# Questions about a nanobody for an EthD family reductase

The starting design is a nanobody (VHH) that sits against a largely helical patch of an EthD family reductase from Chloroflexota.

Target sequence: MIKFMVMFRQPENAERFENTYQDFLALVERIPDIRRRQVVHGTGSPGGAPMYYRILEIYFDSQDIMEESLKSDAGQEAGAELYRLPKDSFELLYGDVYEEDGGSTPTAEPADAPAESSAEPAEEAQAGAVKASSAD

Starting design: QVQLVESGGGLVQPGGSLRLSCAASGFTFDTYSMYWVRQAPGKGPEWLSHMYIFIGSAKYTDSVKGRFTISRDNAKNTLYLQMNSLKPDDTAVYYCVAEERRRDRTYYWGQGTQVTVSS

Folding the sequences together gives this model.
Amino acid sequence: MIKFMVMFRQPENAERFENTYQDFLALVERIPDIRRRQVVHGTGSPGGAPMYYRILEIYFDSQDIMEESLKSDAGQEAGAELYRLPKDSFELLYGDVYEEDGGSTPTAEPADAPAESSAEPAEEAQAGAVKASSAD
Amino acid sequence: QVQLVESGGGLVQPGGSLRLSCAASGFTFDTYSMYWVRQAPGKGPEWLSHMYIFIGSAKYTDSVKGRFTISRDNAKNTLYLQMNSLKPDDTAVYYCVAEERRRDRTYYWGQGTQVTVSS
């Protein structure tokens, strides 16, 4: 699975950005063979204000499918609309997406300590693979 | 005003190489699909290669596939055509073409550069 990412920096004028983004998004919706679309809204960073205002993530089944979809008339129209934004206001990236083993941290406690007076067992977290889907 | 200026043409022996350049100005280079087109004397235009916007990939006609490579340098607003293993049949005027991908889809042509492949 391939993910194509559009990473928008903080806009100078949020209202104008949102209007242009909606026009762009309407064109993106016409791009063939999109498997999934997700949006990340930047809410913060460890160093303070987030660098990215919004990240649009578009999934395709393979790199060949992504390339053919983006070469389509719909894909090229969406690209031309995106490029009406200021040159340094967004970044593009695509890459392979893998679900790694152990995608969640187990919550079970070691049984090394003797059952110490605690009559109630710790709440068992549901251990297992977690499908990571976190944009919202 | 859109301007496209080709350079790098000339006389070369069969089997030789040339690199064509197309300097672009008067528009936002990144937003245009770019093409190389050639026209030999007495023949119609042949669209050789298409450099797409957005994803940086390219398409080639069969007659040049594997011998010619299109590339773009967005920092220099320049399109390139690397031509290897040149044949006499490659003799033509080579044009750089820019396509504006909006509702009307407009094409802008350079003035061309002559490539001559002969012994």
């Amino acid at each position: 699975m391939i993910k194509f990412m559009v990473m928008f920096r903080q806009p100078e004028n949020a209202e104008r950005f949102e209007n242009t983004y909606q026009d762009f998004l309407a064109l993106v919706e016409r791009i063939p063979d999109i498997r999934r679309r997700q949006v990340v809204h930047g809410t913060g960073s460890p160093g303070g204000a987030p660098m990215y205002y919004r990240i649009l993530e578009i999934y395709f089944d393979s790199q060949d499918i992504m390339e053919e979809s983006l070469k389509s008339d719909a894909g090229q129209e969406a690209g031309a609309e995106l490029y009406r934004l200021p040159k340094d206001s967004f970044e593009l990236l695509y890459g392979d997406v893998y679900e790694e083993d152990g995608g969640s941290t187990p919550t079970a406690e070691p049984a090394d300590a003797p059952a110490e007076s605690s009559a109630e067992p710790a709440e068992e977290a549901q251990a297992g693979a977690v499908k990571a889907s976190s944009a919202d | 005003q859109v301007q496209l200026v080709e350079s790098g043409g000339g006389l070369v022996q069969p089997g030789g190489s040339l690199r064509l350049s197309c300097a672009a100005s008067g528009f936002t280079f990144d937003t245009y699909s770019m093409y190389w087109v050639r026209q030999a004397p007495g023949k119609g235009p042949e669209w050789l290669s298409h450099m797409y916007i957005f994803i940086g990939s390219a398409k080639y006609t069969d007659s040049v596939k594997g011998r010619f490579t299109i590339s773009r340098d967005n920092a220099k607003n320049t399109l390139y055509l690397q031509m290897n293993s040149l044949k006499p049949d490659d003799t033509a005027v080579y044009y750089c073409v820019a396509e504006e991908r909006r509702r009307d889809r407009t094409y802008y042509w350079g003035q061309g550069t002559q490539v001559t492949v002969s012994s």

Numbering runs sequentially along each chain, without an antibody scheme. The binder's CDR2 loop supplies most of the contact, lying over the target's Leu70, Lys71 and Gln76 and reaching Phe4 and Leu92 on its strands. CDR1 meets the target's Tyr83 and Gln76, while CDR3 forms a salt bridge with its Asp73.

All structures and binding effects here are computed estimates, not measurements. Each candidate carries one binder mutation and is compared with the reference, the best design so far.

## 1. Position 52, CDR2

Q: Is isoleucine in place of Tyr52 enhancing, neutral or detrimental for affinity?

A: Detrimental, by prediction. Tyr52 rests against the target's Lys71 and Gln76, but the isoleucine candidate cannot be placed reliably, so its contacts are unknown. A branched side chain may substitute poorly for a flat ring.

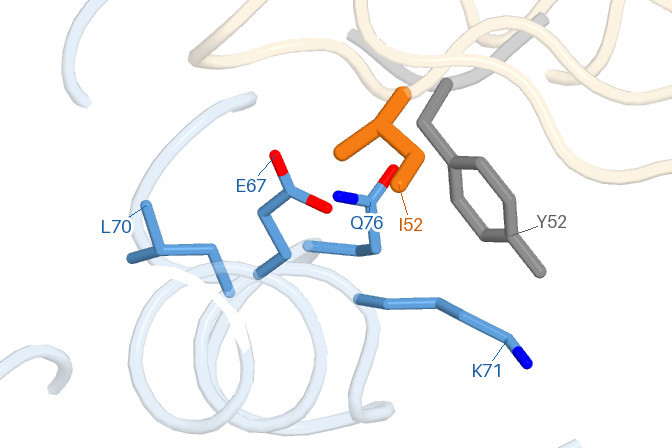
Isoleucine in place of Tyr52 near Lys71 and Gln76, with the old side chain gray, the new one orange and target residues blue. In every panel, a dashed line is a polar contact in that particular model; the description keeps to bonds found in a majority of the models.

## 2. Position 31, CDR1

Q: How does serine in place of Thr31 affect the bound state?

A: The modelled bound state is stabilised, and this candidate becomes the reference. Threonine lies against the target's Tyr83, whereas serine meets Ala80. The binder's Ile53 now reaches Tyr83, and its Arg102 gains a salt bridge with the target's Glu81. Removing a methyl group may let neighbouring loops settle closer.

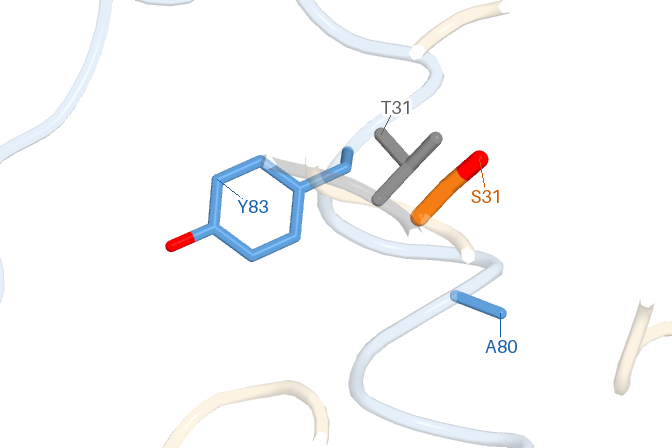
Serine in place of Thr31, with the target's Ala80 and Tyr83.

## 3. Position 55, CDR2

Q: May I ask whether leucine in place of Ile55 is bad news for binding?

A: Neither good nor bad, as predicted, so isoleucine stays. Leucine keeps the contacts with the target's Glu67 and Lys71 and adds Leu70, while the binder's Phe54 picks up Ala78. These similarly sized hydrophobic residues seem to do the same job.

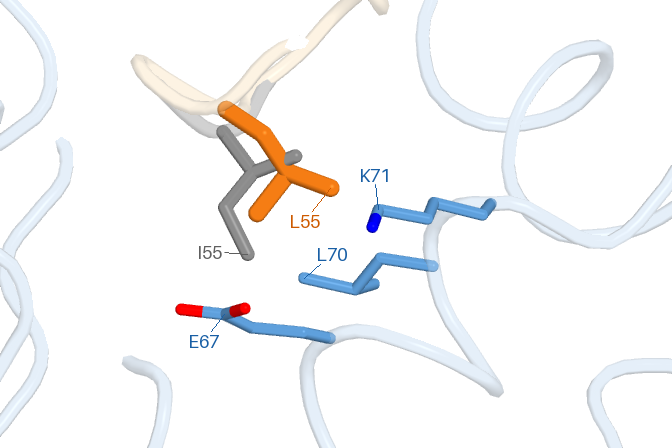
Leucine in place of Ile55 by the target's Glu67, Leu70 and Lys71, with the old binder laid onto the new pose.

## 4. Position 54, CDR2

Q: How does leucine in place of Phe54 alter the interaction?

A: The predicted interaction is enhanced, and leucine joins Ser31 in the reference. Phenylalanine touches the target's Phe4, Phe24, Leu70, Gly79, Leu82 and Leu92. Leucine retains only Phe4 and Gly79, while the binder's Ser31 gains Tyr83. The thinner contact does not explain the improvement, though a smaller hydrophobic group may fit this nonpolar recess more easily.

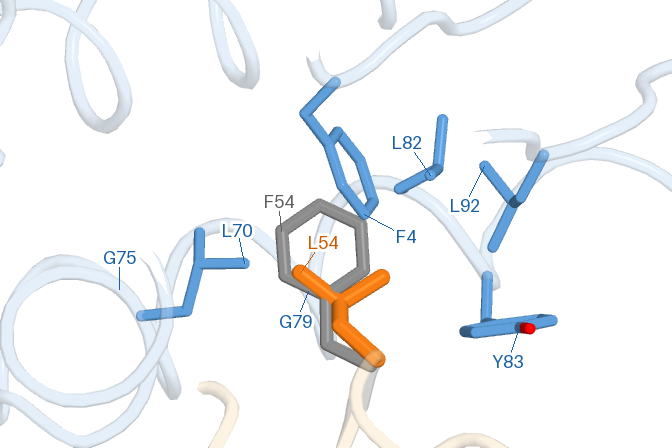
Leucine in place of Phe54 among target residues including Phe4, Leu70, Gly79 and Leu92.

## 5. Position 101, CDR3

Q: Suppose tyrosine is introduced in place of Arg101. What happens to binding?

A: Little change is expected, and arginine stays. Arginine forms a salt bridge with the target's Asp73 and leans on Gln76. Tyrosine gives up the charge pairing but lies against Asp73, Gln76 and Glu77, which may compensate.

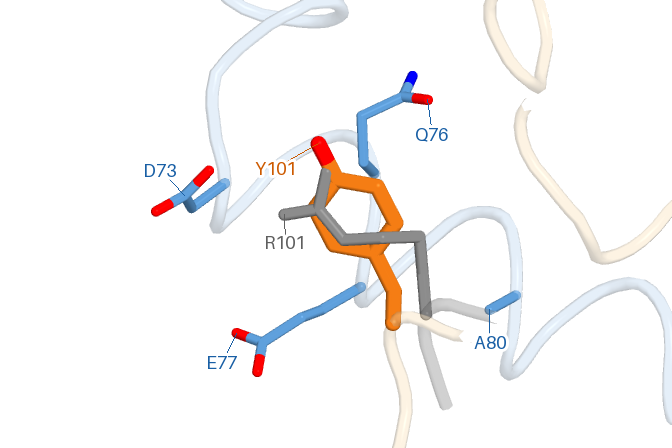
Tyrosine in place of Arg101, with the target's Asp73, Gln76 and Glu77.

## 6. Position 29, CDR1

Q: So if I put valine in place of Phe29, does binding go down?

A: No, predicted binding holds steady, and the reference is unchanged. Neither side chain makes lasting contact with the target, which probably explains the indifference.

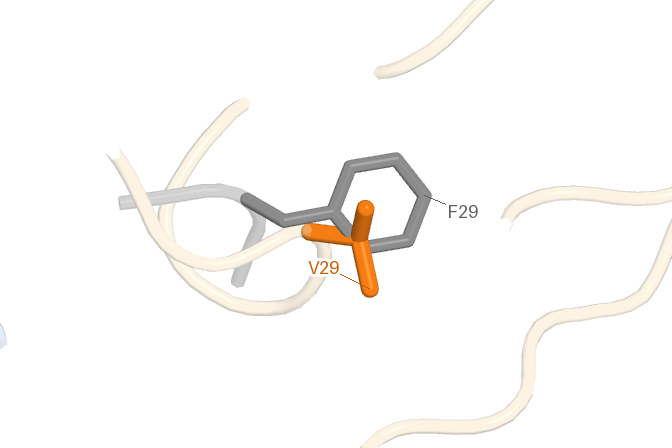
Valine in place of Phe29, with no target residue close enough to draw.

## 7. Position 52, CDR2

Q: Would you class phenylalanine in place of Tyr52 as enhancing, neutral or detrimental?

A: Neutral for computed affinity, so tyrosine remains. Both rings rest on the target's Lys71 and Gln76, suggesting that tyrosine's hydroxyl contributes little.

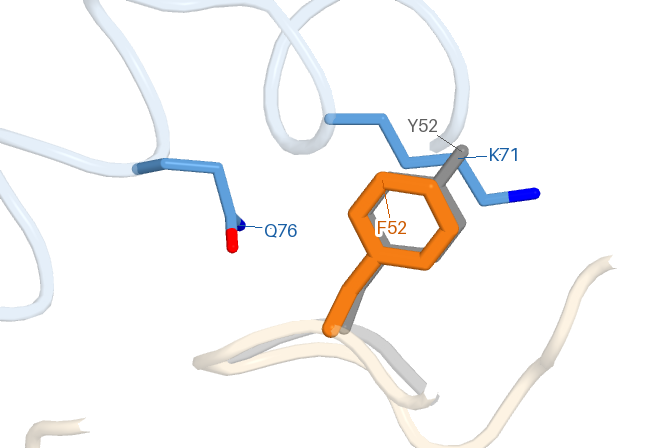
Phenylalanine in place of Tyr52, with the target's Lys71 and Gln76.

## 8. Position 52, CDR2

Q: What is the impact of tryptophan in place of Tyr52 on the bound state?

A: Its predicted stability is essentially unaltered, and the reference stands. The binder shifts its pose, yet the larger ring still covers the target's Lys71 and Gln76. Various aromatic faces appear to suit these long side chains.

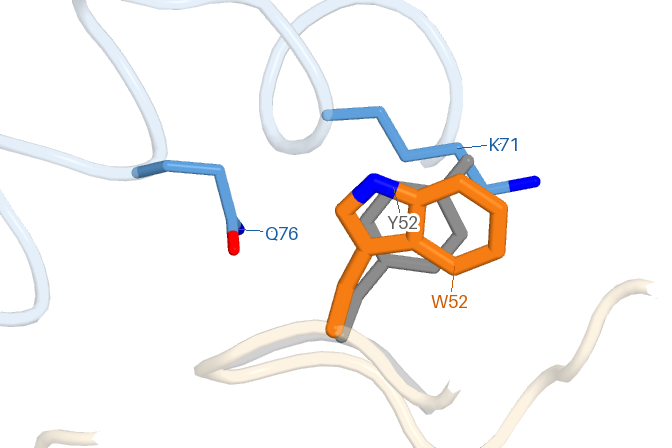
Tryptophan in place of Tyr52, with the target's Lys71 and Gln76.

## 9. Position 54, CDR2

Q: If you don't mind my asking, is proline in place of Leu54 bad news?

A: Yes, very bad news for predicted binding, so leucine stays. The pose moves, and proline meets the target's Tyr83 and Leu92 instead of Phe4 and Gly79. The binder's Ile53 loses its packing on Gln76, and its Arg102 loses both Ala80 and the Glu81 salt bridge. Proline's constrained backbone may distort the loop.

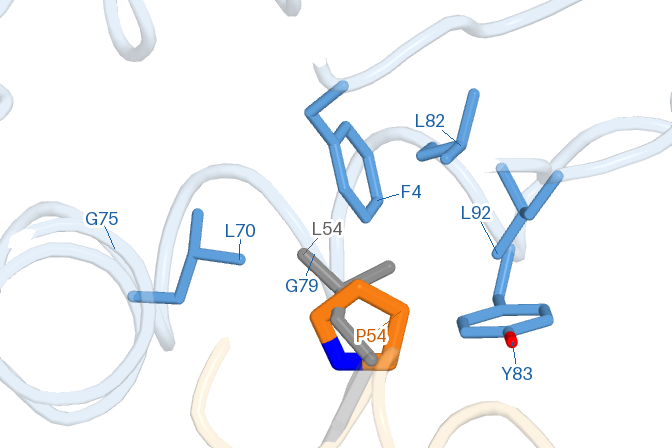
Proline in place of Leu54, with the target's Phe4, Gly79, Tyr83 and Leu92.

## 10. Position 57, CDR2

Q: What does glycine in place of Ser57 do to the interaction?

A: The modelled interaction is diminished, and serine is kept. Serine hydrogen-bonds to the target's Glu67, whereas glycine holds no stable contact. Losing that bond is the likely cost, perhaps along with a floppier loop.

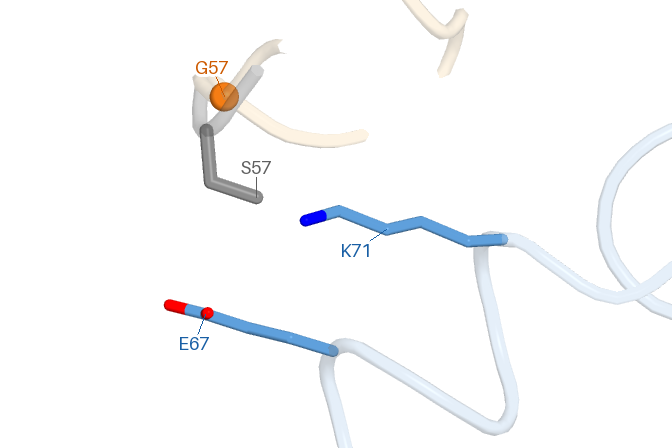
Glycine in place of Ser57, with the target's Glu67 and Lys71.

## 11. Position 58, CDR2

Q: Suppose the binder has valine in place of Ala58. How does it fare?

A: Binding is expected to change little, so alanine remains. Alanine only grazes the target's Lys71, and valine makes no consistent contact. This position seems peripheral.

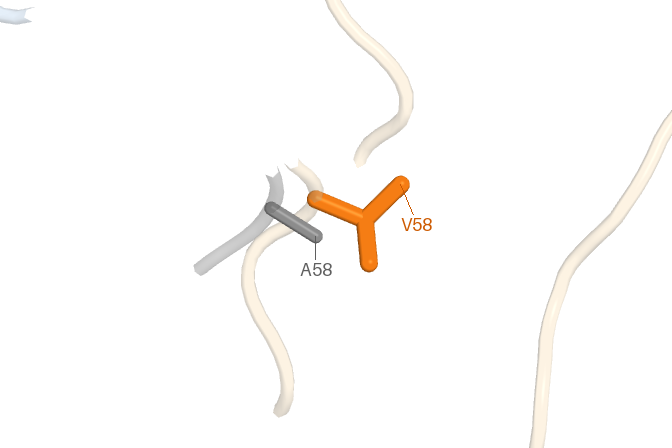
Valine in place of Ala58, with no target residue near enough to show.

## 12. Position 52, CDR2

Q: So with aspartate in place of Tyr52, does binding drop?

A: Yes, predicted binding drops, and tyrosine stays. Aspartate touches the target's Gln76 but loses Lys71, despite their opposite charges. The binder's Lys59 now lies near Lys71, a potentially repulsive pairing, and its Asp30 stops packing against the target's Lys87. A short acid apparently cannot replace the ring's surface.

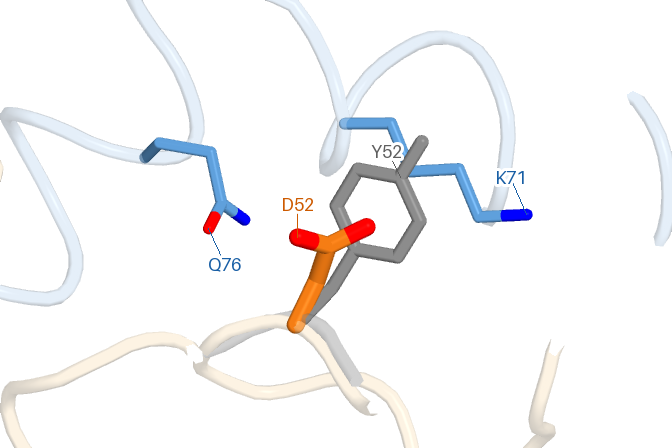
Aspartate in place of Tyr52, with the target's Lys71 and Gln76.

## 13. Position 52, CDR2

Q: Is glutamine in place of Tyr52 enhancing, neutral or detrimental?

A: Detrimental to computed affinity, so the reference holds. Glutamine still touches the target's Lys71 and Gln76, but the binder's Lys59 again approaches Lys71, and its Ser31 loses Tyr83. Reaching the same partners seems insufficient without an aromatic ring.

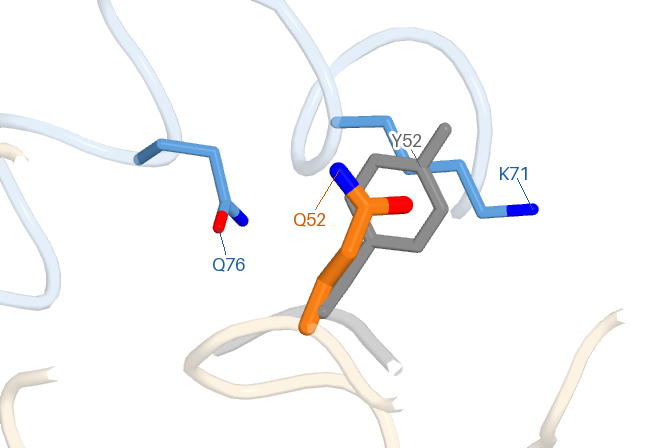
Glutamine in place of Tyr52, with the target's Lys71 and Gln76.

## 14. Position 101, CDR3

Q: How would you characterise the bound state with glycine in place of Arg101?

A: It is predicted to be destabilised, and arginine is retained. The salt bridge to the target's Asp73 and the contact with Gln76 vanish, leaving glycine just brushing Ala80. The binder's Ile53 also stops packing on Gln76. Since tyrosine is tolerated here, covering this patch may matter more than charge.

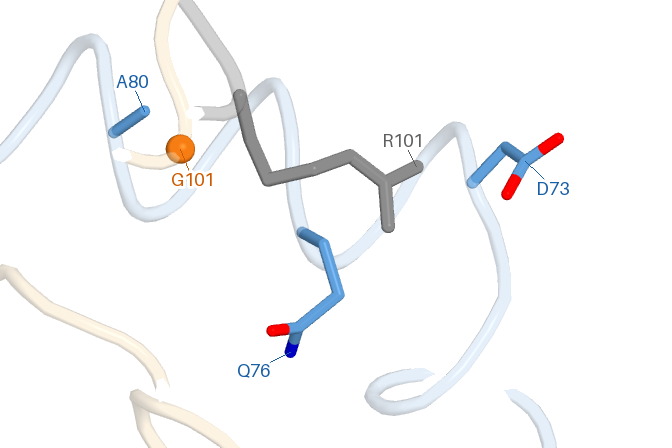
Glycine in place of Arg101, with the target's Asp73, Gln76 and Ala80.

## 15. Position 30, CDR1

Q: Could you tell me whether glutamate in place of Asp30 is bad news?

A: No, it is good news for predicted binding, and the reference now carries Glu30 with Ser31 and Leu54. Both acids touch the target's Tyr83 and form a salt bridge with Lys87, though glutamate no longer packs against that lysine. The contacts show no obvious gain, but the longer side chain may give the bridge better geometry.

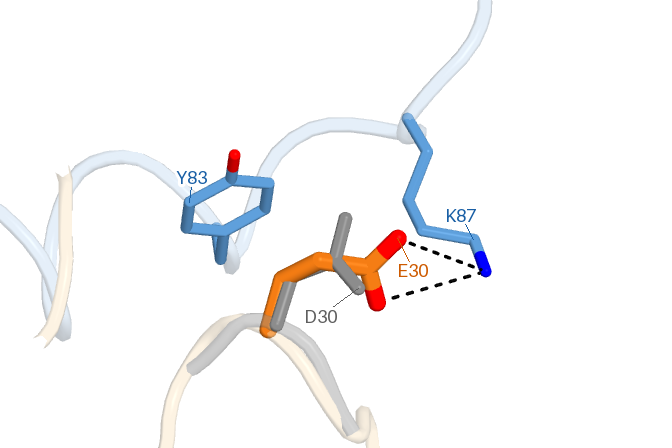
Glutamate in place of Asp30, with the target's Tyr83 and Lys87.

## 16. Position 52, CDR2

Q: With Glu30 present, how does phenylalanine in place of Tyr52 alter the interaction?

A: It leaves the predicted interaction about the same, so tyrosine stays. The ring keeps the target's Lys71 and Gln76, and the binder's Ile53 gains Tyr83 without evident benefit. The hydroxyl again looks dispensable.

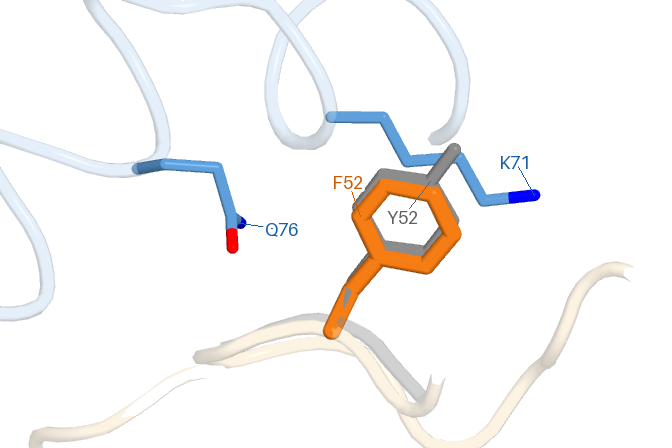
Phenylalanine in place of Tyr52, beside the target's Lys71 and Gln76.

## 17. Position 55, CDR2

Q: Suppose this reference takes leucine in place of Ile55. What follows for binding?

A: Hardly any change is predicted, and isoleucine remains. Both residues lie against the target's Glu67, Leu70 and Lys71, so the position of the branch seems unimportant.

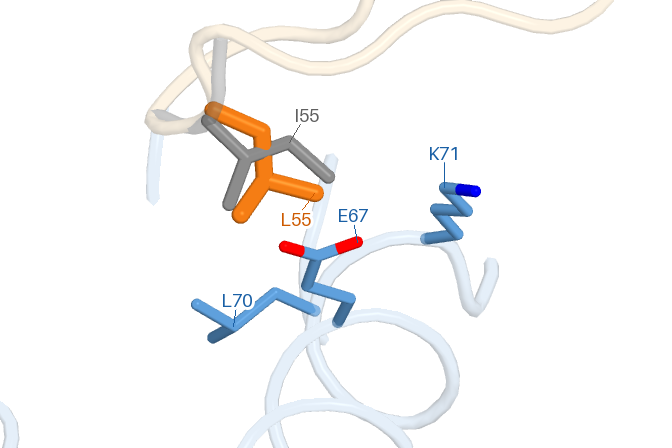
Leucine in place of Ile55, with the target's Glu67, Leu70 and Lys71.

## 18. Position 31, CDR1

Q: So if I introduce phenylalanine in place of Ser31, does binding go down?

A: Yes, modelled binding falls, and serine stays. Phenylalanine extends serine's contact with the target's Tyr83 to Lys87 and Phe90. The binder's Ile53, Leu54 and Arg102 gain Tyr83, but its Thr28 and Glu30 lose it, and Ile53 no longer packs on Gln76. Bulk here seems to disturb the neighbours, consistent with serine also beating threonine.

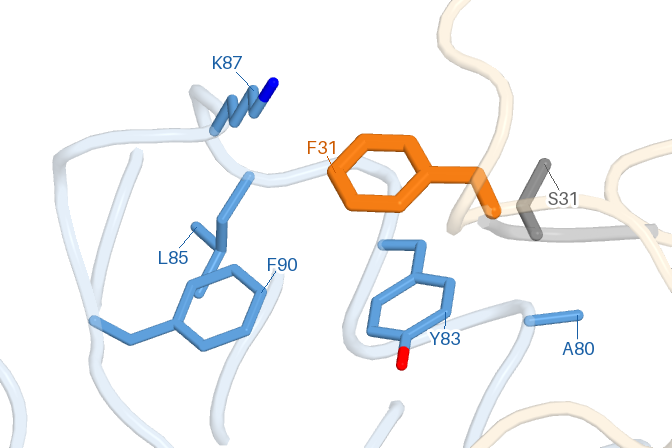
Phenylalanine in place of Ser31, with the target's Tyr83, Lys87 and Phe90.

## The resulting design

The best design has glutamate in place of Asp30, serine in place of Thr31 and leucine in place of Phe54. It is predicted to bind far better than the start, with moderate confidence in the modelled interface.

Final sequence: QVQLVESGGGLVQPGGSLRLSCAASGFTFESYSMYWVRQAPGKGPEWLSHMYILIGSAKYTDSVKGRFTISRDNAKNTLYLQMNSLKPDDTAVYYCVAEERRRDRTYYWGQGTQVTVSS

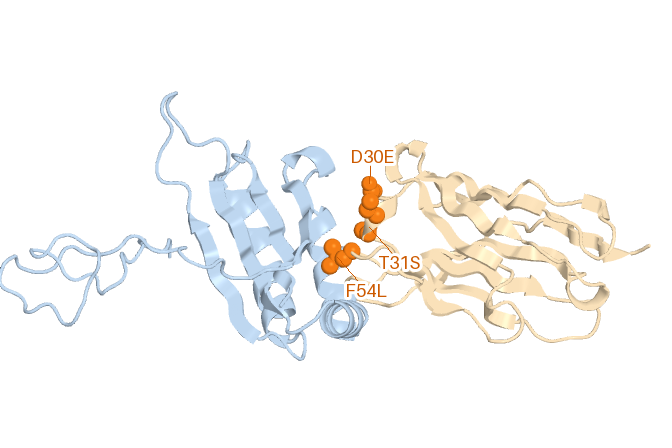
The whole final complex, with the target pale blue, the binder pale orange and the side chains that differ from the start as orange spheres.

## What this target wants

In CDR2, the predictions favor an aromatic ring at binder position 52, over the target's Lys71 and Gln76. They favor leucine at 54 against Phe4 and Gly79, either isoleucine or leucine at 55 against Leu70, and serine at 57 to hydrogen-bond with Glu67.

In CDR1, they favor glutamate at 30, paired with the target's Lys87, and a small serine at 31 beside Tyr83. In CDR3, position 101 does best with a large side chain, arginine or tyrosine, over the target's Asp73 and Gln76. The binder's Ser33 and the backbone of its Ile53 hydrogen-bond to Gln76, and its Arg102 pairs with Glu81, though none of these positions is tested by mutation.

The predictions argue against isoleucine, aspartate or glutamine at 52, bulk at 31, glycine at 57 or 101, and especially proline at 54. At both 31 and 54, the side chain that touches the most target residues is not the one they favor.